An arginine on a helix of the bacterial toxin HigB-2 stood out in this binding site, with four light-chain residues of the starting antibody Fv gathered around it. All structures and outcomes described here were model predictions, and experiments might show different binding effects.

Target sequence: MRFVETPIFTKEVRDLLADDEYRSLQLALLLRPEQGAVIPGSGGLRKLRWGVGGRGKRGGLRVIYYWAAEEEIFYMLFVYPKNVQEDLTPAQLRVLGRLVREEFK

Starting Fv: VH: EVQLVESGGGLVQPGGSLRLSCAASGFTDNFNEWSWVRQAPGKGLEWVSLIDYSGRTYYADSVKGRFIISRDNSKNTLYLQMNSLRAEDTAVYYCARDLFLFSFYVWGQGTTVTVSS VL: DIQLTQSPSFLSASVGDRVTITCRASQGIGLFLAWYQQKPGKAPKLLIYGGSLLYSGVPSRFSGSGSGTEFKLTISSLQPEDFATYYCQQSNGFTRATFGQGTRLEIK

Predicted starting complex, target first:
């Protein structure tokens, strides 16, 4: 299994997670690749709620990824704090979906 | 209806300072990211600065250290503090709203800055 | 910095023509390219984002294609209102943006 990051994911994850916290996120995905809920109408993008620091989901992150099961590749598309925005807009999701379809495939 | 309106342009001598403002209305903001883009007379577009949703700031090399982008979310207003102005800073300055990933989908009409002796 | 070079810098064409403007990047920029139209005395307008996604309200005669280092804006059937200057803009790495030098399109 491999992890492929968009440049924007790489930039944001460096600001939001320590290296060991990001490894924990990666390990959780390795154990359960489909744990993020499929975002309706996105072409298979998944949203994972990820806790950071304190307990619960209150200060957590949203991780947007695509799991390419046949290739065994995680495409790590975007990550953001939930208190900034609950859900990405359709226009934002179209950009991320296009990255999966065109840039990485 | 979304709208951006710039103000604060004018004539200034080299080495002087100006502060531009951009008032926004009609936005129901997610990922509230803003940019300044300028256009010298008869020339193309030049990106100047951006402030992202988390408040991180980015600058073109030509203005880094002289210009400061900031915002006041309570007033829906973007600012550009321009210090140590040079003749080559003469341009129309646009504020722009970022859709996502530096895609500027709403622009103001611009405010003119002239740096001349 | 990533440089964008547009070709041609100037283009004259007739109503109904198919027009293609090319934007070349000095290094790979993935899909992170936008196209803008600017009419004289007006602010730019977004046409294409993400390399090929048509922005809301933009006529379907406009299309974007390409990836990596070469991108194209195509107008399938030129209309009189398409007289303008066109700019490409990249944002790979999401910490900087650059514009191409522009392509001025005149209608014969």
């Amino acid at each position: 299994m491999r992890f492929v990051e968009t440049p924007i994911f790489t930039k944001e994850v460096r600001d939001l997670l320590a290296d060991d916290e990001y490894r924990s996120l990666q390990l959780a995905l390795l154990l359960r690749p489909e744990q993020g809920a499929v975002i309706p109408g996105s072409g298979g993008l998944r949203k994972l709620r990820w806790g950071v620091g304190g307990r619960g989901k209150r200060g957590g992150l949203r991780v947007i990824y695509y799991w390419a099961a046949e290739e065994e590749i995680f495409y790590m598309l975007f990550v953001y704090p939930k208190n900034v925005q609950e859900d990405l807009t359709p226009a934002q999701l179209r950009v991320l979906g296009r990255l999966v379809r065109e840039e990485f495939k | 209806e979304v709208q951006l309106v710039e103000s604060g342009g004018g004539l200034v001598q080299p080495g002087g300072s100006l502060r531009l403002s951009c008032a926004a209305s009609g936005f129901t903001d997610n990922f509230n990211e803003w940019s300044w883009v300028r256009q010298a007379p008869g020339k193309g577009l030049e990106w100047v600065s951006l402030i992202d949703y988390s408040g991180r700031t980015y600058y073109a090399d030509s203005v880094k250290g002289r210009f400061i982008i900031s915002r006041d979310n309570s007033k829906n207003t973007l600012y550009l503090q321009m210090n140590s102005l040079r003749a080559e800073d003469t341009a129309v300055y646009y504020c722009a709203r970022d859709l996502f990933l530096f895609s500027f989908y709403v622009w103001g009409q611009g405010t003119t800055v002239t740096v001349s002796s | 910095d990533i440089q964008l070079t547009q070709s041609p810098s100037f283009l004259s064409a007739s109503v109904g023509d198919r027009v293609t403007i090319t934007c070349r990047a000095s290094q790979g920029i993935g899909l992170f390219l936008a196209w803008y139209q600017q009419k004289p005395g007006k602010a730019p307008k977004l046409l294409i984002y993400g390399g090929s996604l048509l922005y809301s309200g933009v006529p379907s005669r406009f299309s974007g294609s390409g990836s990596g280092t070469e991108f194209k804006l195509t107008i399938s059937s030129l209309q009189p209102e398409d007289f303008a200057t066109y700019y490409c803009q990249q944002s790979n790495g999401f910490t900087r943006a650059t514009f191409g030098q522009g392509t001025r399109l005149e209608i014969k």

Binder residues carry H: (heavy) or L: (light), numbered sequentially along each chain; target residues have no prefix. The arginine, R98, hydrogen-bonded to L:S52 and the L:G50 backbone, while L:L31 and L:L53 rested against it. H:F100 lay on a largely hydrophobic patch of F78, Q92, V95 and L96. On another helix, K11 formed a salt bridge with H:D52, while E12 and D15 paired with H:R56. This design was the first lead.

Step 1 changed N to S at position H:30 and L to S at position L:53, and came out behind in the prediction. The asparagine had only grazed Q85, whereas the leucine had covered R94, V95 and R98. No reliable pose emerged, so lost leucine packing was only a plausible cause.

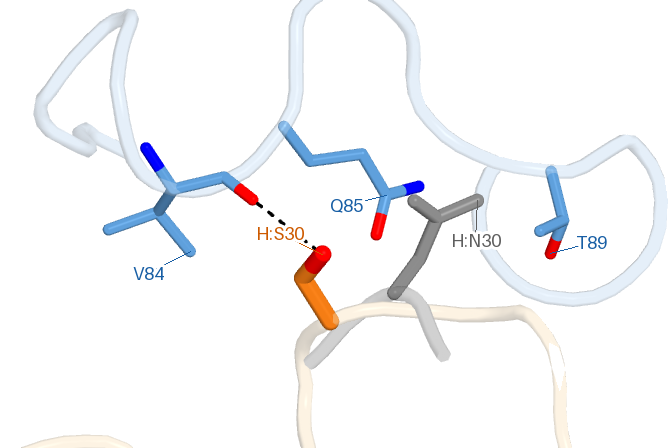
N to S at position H:30, with the old side chain gray, the new one orange, and target V84, Q85 and T89 blue. The close-ups each come from a single predicted structure, whose polar contacts are dashed; some don't hold up in repeat predictions, and the text doesn't count them.

Step 2, F to I at position H:100 with L to R at position L:53, was far inferior by the score. The complex could not be placed confidently. Isoleucine may have covered the F78 patch less well than the ring, and arginine may have been repelled by R94 and R98.

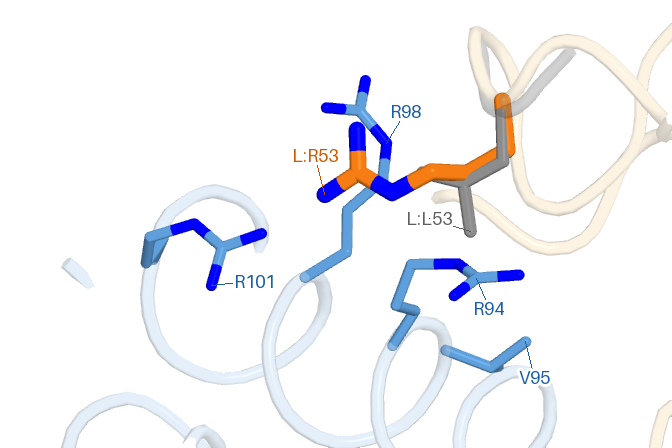
L to R at position L:53, laid onto the earlier pose beside R94, V95 and R98.

Step 3 combined S to Y at position L:52 with G to M at position L:93 and was computed to be unfavorable. The serine had bonded to R98; the glycine had no stable contact. Both mutations added bulk, but the uncertain pose left crowding as a guess.

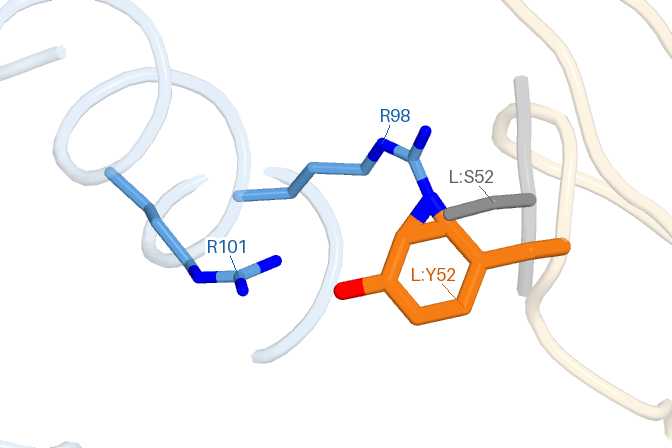
S to Y at position L:52, near R98 and R101.

Step 4, F to L at position H:102 and S to A at position L:52, came out ahead in the prediction. Neither residue at H:102 touched the target consistently, alanine gave up the hydrogen bond to R98, and H:Y58 lost its bond to K11. The contacts did not explain the gain. Both mutations were carried forward in the current lead.

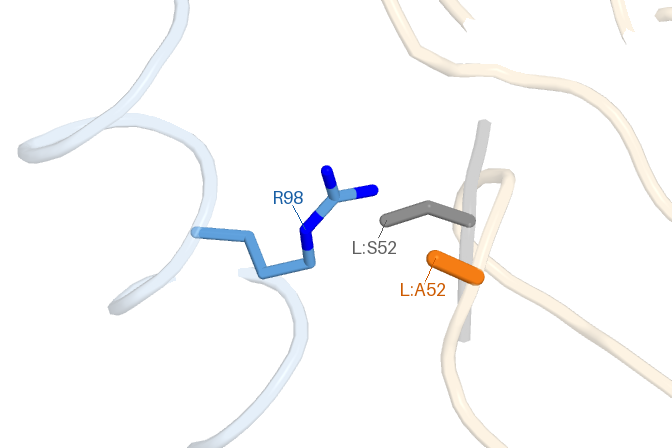
S to A at position L:52, beside R98.

Step 5 introduced D to K at position H:52 and L to V at position L:31, and was computed to be strongly unfavorable. The aspartate had paired with K11, and the leucine had spanned R98, L99, E102 and E103. Placing lysine opposite K11 was a likely liability, though no dependable pose confirmed it.

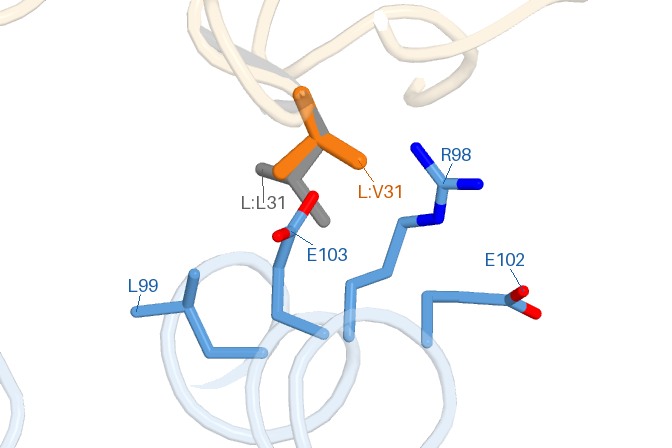
L to V at position L:31, laid onto the earlier pose near R98, L99, E102 and E103.

In step 6, R to E at position H:56 and F to W at position H:100 fell far behind in the prediction. The pose was unresolved. Glutamate presumably faced repulsion from the arginine's former partners, E12 and D15, and tryptophan may have been too large for the F78 patch.

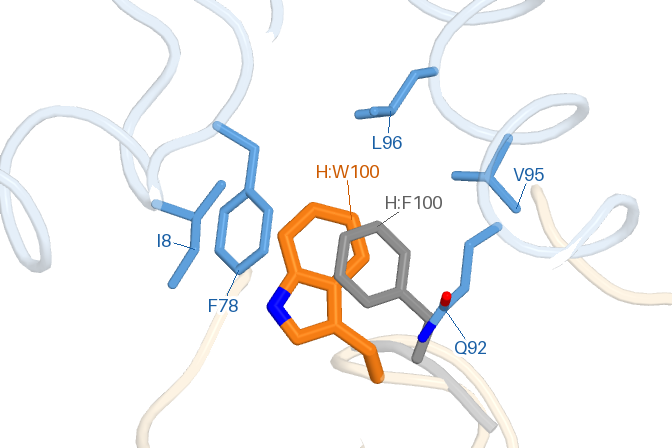
F to W at position H:100, among I8, F78, Q92, V95 and L96.

Step 7, F to N at position H:31 with R to K at position H:56, was inferior by the score. Asparagine still touched V84, but lysine bridged only to D15, and H:F100 lost V95 as its loop's contacts rearranged. Arginine's broad charged group may have been better suited to reaching both E12 and D15.

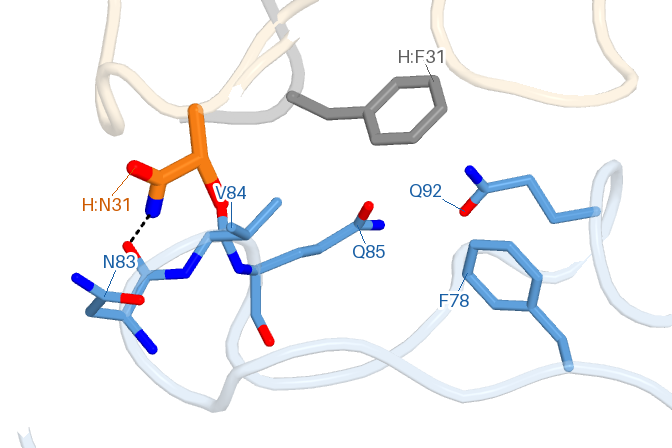
F to N at position H:31, near F78, V84 and Q85.

Step 8 made N to V at position L:92 and T to Q at position L:95, and came out behind in the prediction. Neither new residue held a contact, and threonine's faint touch on K11 vanished. Heavy-chain contacts around Q92 shifted, but no clear cause emerged.

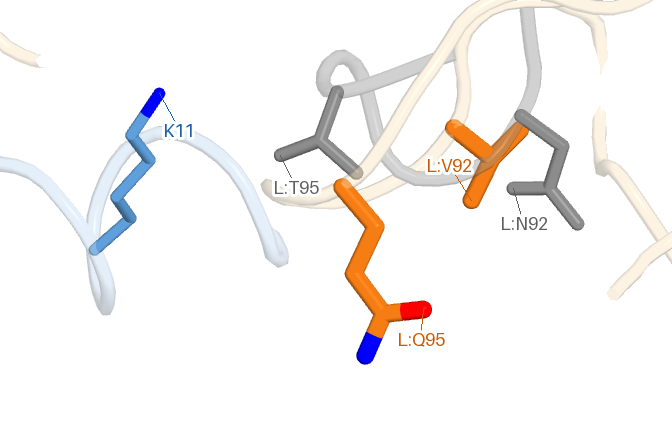
T to Q at position L:95 and N to V at position L:92, with K11.

Step 9, L to D at position H:99 and L to V at position L:31, was far superior by the score. At H:99, packing against A91 and a backbone bond to Q92 gave way to an aspartate hydrogen bond with Q92. Valine kept R98, L99 and E102 but released E103. H:L101 left I8 for Q92 and L96, H:L102 reached A91, and H:F100 let go of V95 and L96. The heavy-chain loop may have seated better, although neither mutation was tested alone. This variant became the current lead.

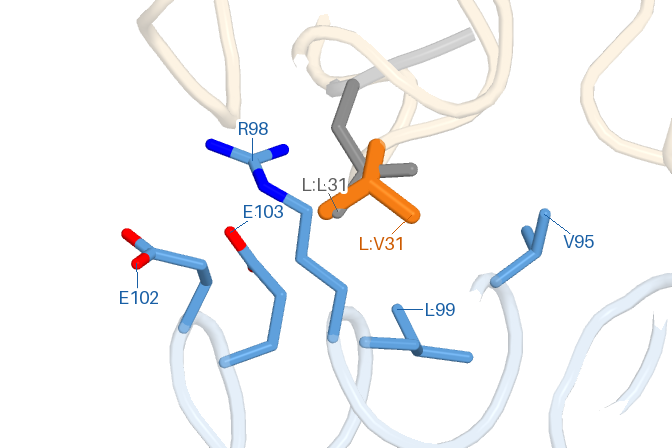
L to V at position L:31, with R98, L99, E102 and E103.

Step 10 paired D to K at position H:52 with F to L at position H:100 and was computed to be highly unfavorable. In a shifted pose, lysine bridged to E12 in place of the aspartate's link to K11, and H:R56 lost E12. Leucine did not hold the ring's contacts with I8 and F78, so both charge pairing and packing appeared to suffer.

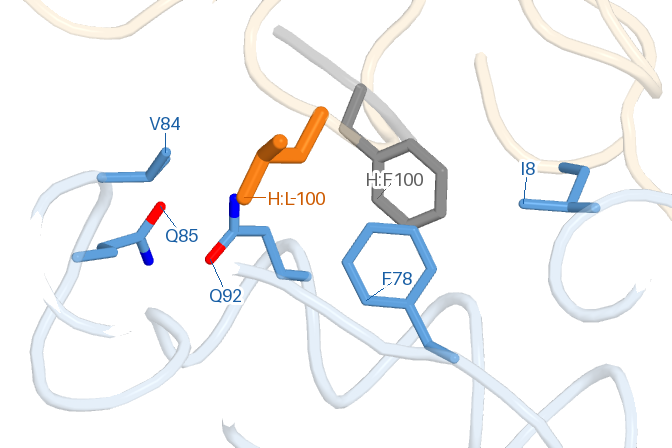
F to L at position H:100, near I8, F78 and Q92.

In step 11, D to K at position H:52 and R to K at position H:56 came out behind in the prediction. The binder adopted a different pose, with H:K52 bridging to E103 and H:K56 bonding to the E102 backbone. Two lysines apparently matched the mixed charges of K11, E12 and D15 poorly.

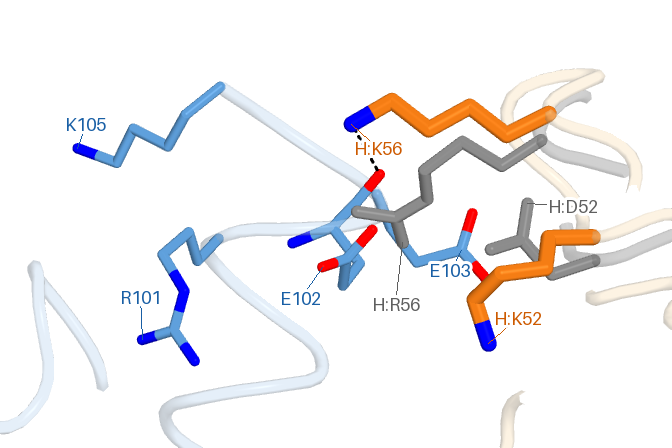
D to K at position H:52 and R to K at position H:56 near E102 and E103, with the old binder laid onto the new pose.

Step 12, Y to W at position H:53 with F to V at position L:32, was inferior by the score. Tryptophan preserved the tyrosine's hydrogen bond to E12 and its packing with E12, P81 and V84. The smaller valine lost V95 and L99, making it the likelier cause.

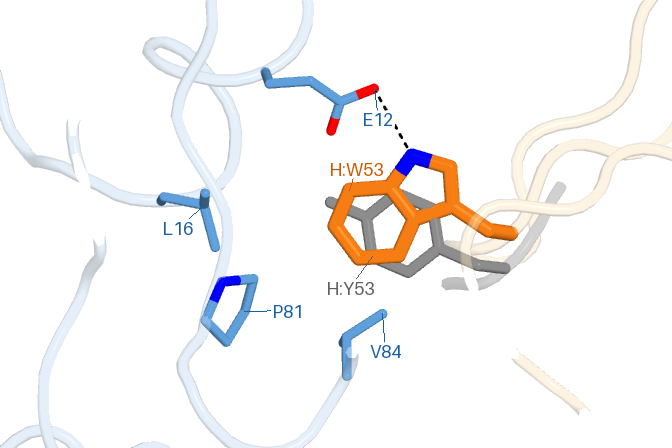
Y to W at position H:53, beside E12, P81 and V84.

Step 13 changed Y to R at position H:53 and G to N at position L:30, a pair computed to be unfavorable. Arginine gained a salt bridge to E12, and asparagine settled against L99 and E103. However, the tyrosine's packing with P81 and V84 disappeared, and H:F31 lost F78 and V84. The new contacts seemingly could not repay the lost aromatic packing.

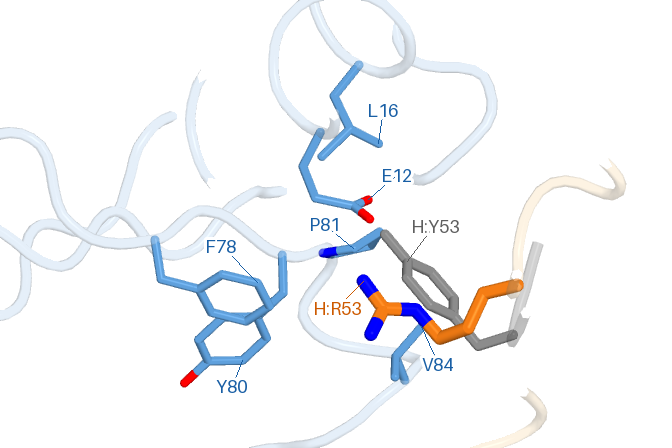
Y to R at position H:53, near E12, F78, P81 and V84.

With D to E at position H:52 and F to W at position L:32, step 14 trailed the current lead in the prediction. The longer glutamate kept K11 but approached the like-charged D15, while H:R56 lost its bridge to E12. Tryptophan retained V95 but not L99. Size may have mattered even where chemistry was conserved.

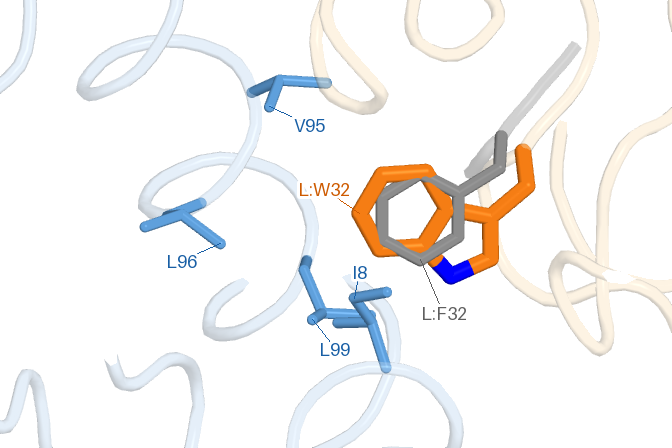
F to W at position L:32, near V95, L96 and L99.

Step 15, N to S at position H:30 and L to D at position L:53, was about level by the score and was not kept. Serine loosened the contact with V84, while aspartate traded packing against R94 and V95 for salt bridges to R94 and R98. Gains and losses may have canceled.

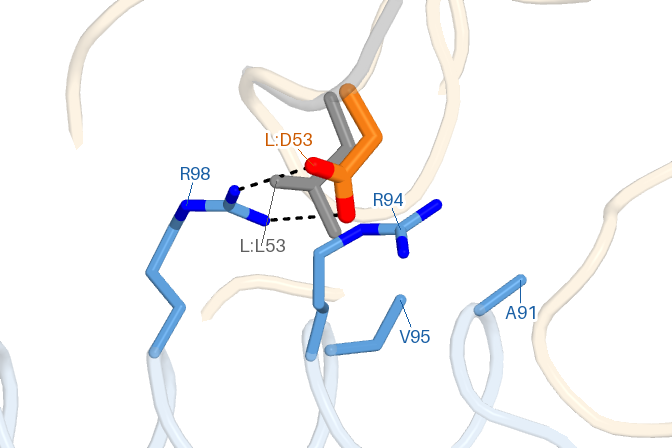
L to D at position L:53, with R94, V95 and R98.

Step 16 made Y to F at position L:49 and G to Y at position L:93, and was computed to be roughly neutral. Phenylalanine kept A91 and V95, suggesting the hydroxyl was dispensable. Tyrosine leaned on K11, which glycine had only brushed, without evident benefit. The current lead stayed.

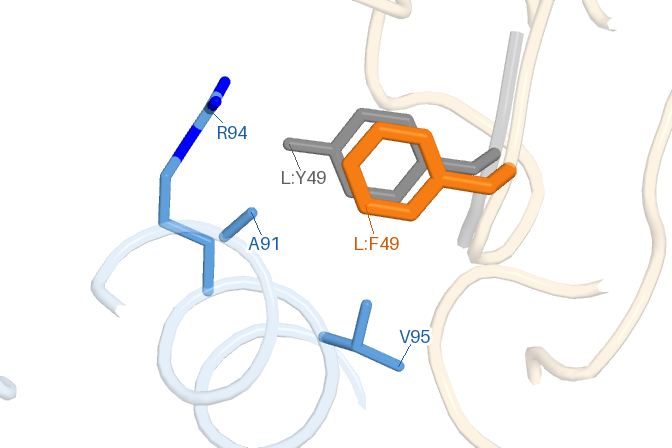
Y to F at position L:49, beside A91, R94 and V95.

Step 17, G to E at position L:51 with G to W at position L:93, came out behind in the prediction. Both glycines had made only marginal contact. Tryptophan reached T6, P7 and L99, and glutamate bridged to R98 but sat near E102. That repulsion, with R98 losing L:A52 and the L:G66 backbone, may have outweighed the additions.

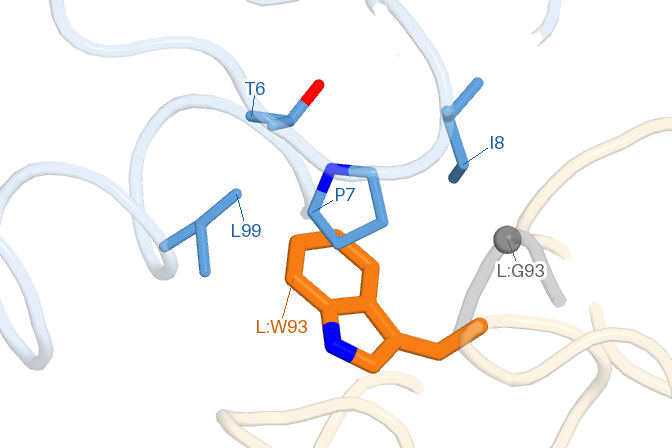
G to W at position L:93, near T6, P7 and L99.

Step 18 combined F to I at position L:32 with G to K at position L:50 and was far inferior by the score. No trustworthy pose was found. Isoleucine removed the ring that had covered V95 and L99, and lysine probably brought bulk and like charge to R98, where the glycine backbone had bonded.

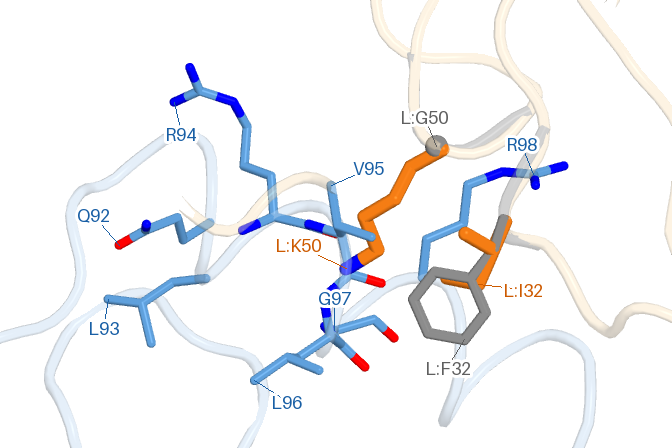
G to K at position L:50 and F to I at position L:32, laid onto the earlier pose near R94, V95 and R98.

The best design was that of step 9, far ahead of the start in the prediction and with a confidently modelled interface. It carried F to L at position H:102, S to A at position L:52, L to D at position H:99 and L to V at position L:31.

Final Fv: VH: EVQLVESGGGLVQPGGSLRLSCAASGFTDNFNEWSWVRQAPGKGLEWVSLIDYSGRTYYADSVKGRFIISRDNSKNTLYLQMNSLRAEDTAVYYCARDDFLLSFYVWGQGTTVTVSS VL: DIQLTQSPSFLSASVGDRVTITCRASQGIGVFLAWYQQKPGKAPKLLIYGGALLYSGVPSRFSGSGSGTEFKLTISSLQPEDFATYYCQQSNGFTRATFGQGTRLEIK

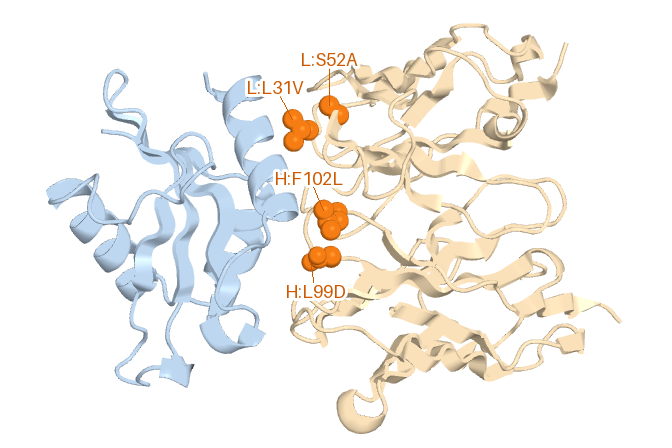
The final complex, with the target pale blue, the binder pale orange and side chains differing from the start as orange spheres.

Since mutations came in pairs, preferences at single positions remained inferences. The predictions favored aromatic packing: H:F100 on I8 and F78, H:F31 on F78, Y80 and V84, H:Y53 on P81 and V84, and L:F32 on V95 and L99. They favored H:D52 opposite K11 and H:R56 opposite E12 and D15. In the best heavy-chain loop, H:D99 bonded to Q92 while H:L101 and H:L102 lay along the same helix. Around R98, compact residues did well: L:V31, L:G50 and L:A52.

Aspartate at L:53 and phenylalanine at L:49 appeared tolerated. The predictions went against variants that reversed charge or changed reach at H:52 or H:56, replaced phenylalanine at H:100 or L:32, or placed positive charge beside R94 and R98. An added salt bridge brought no computed gain when existing packing was lost with it.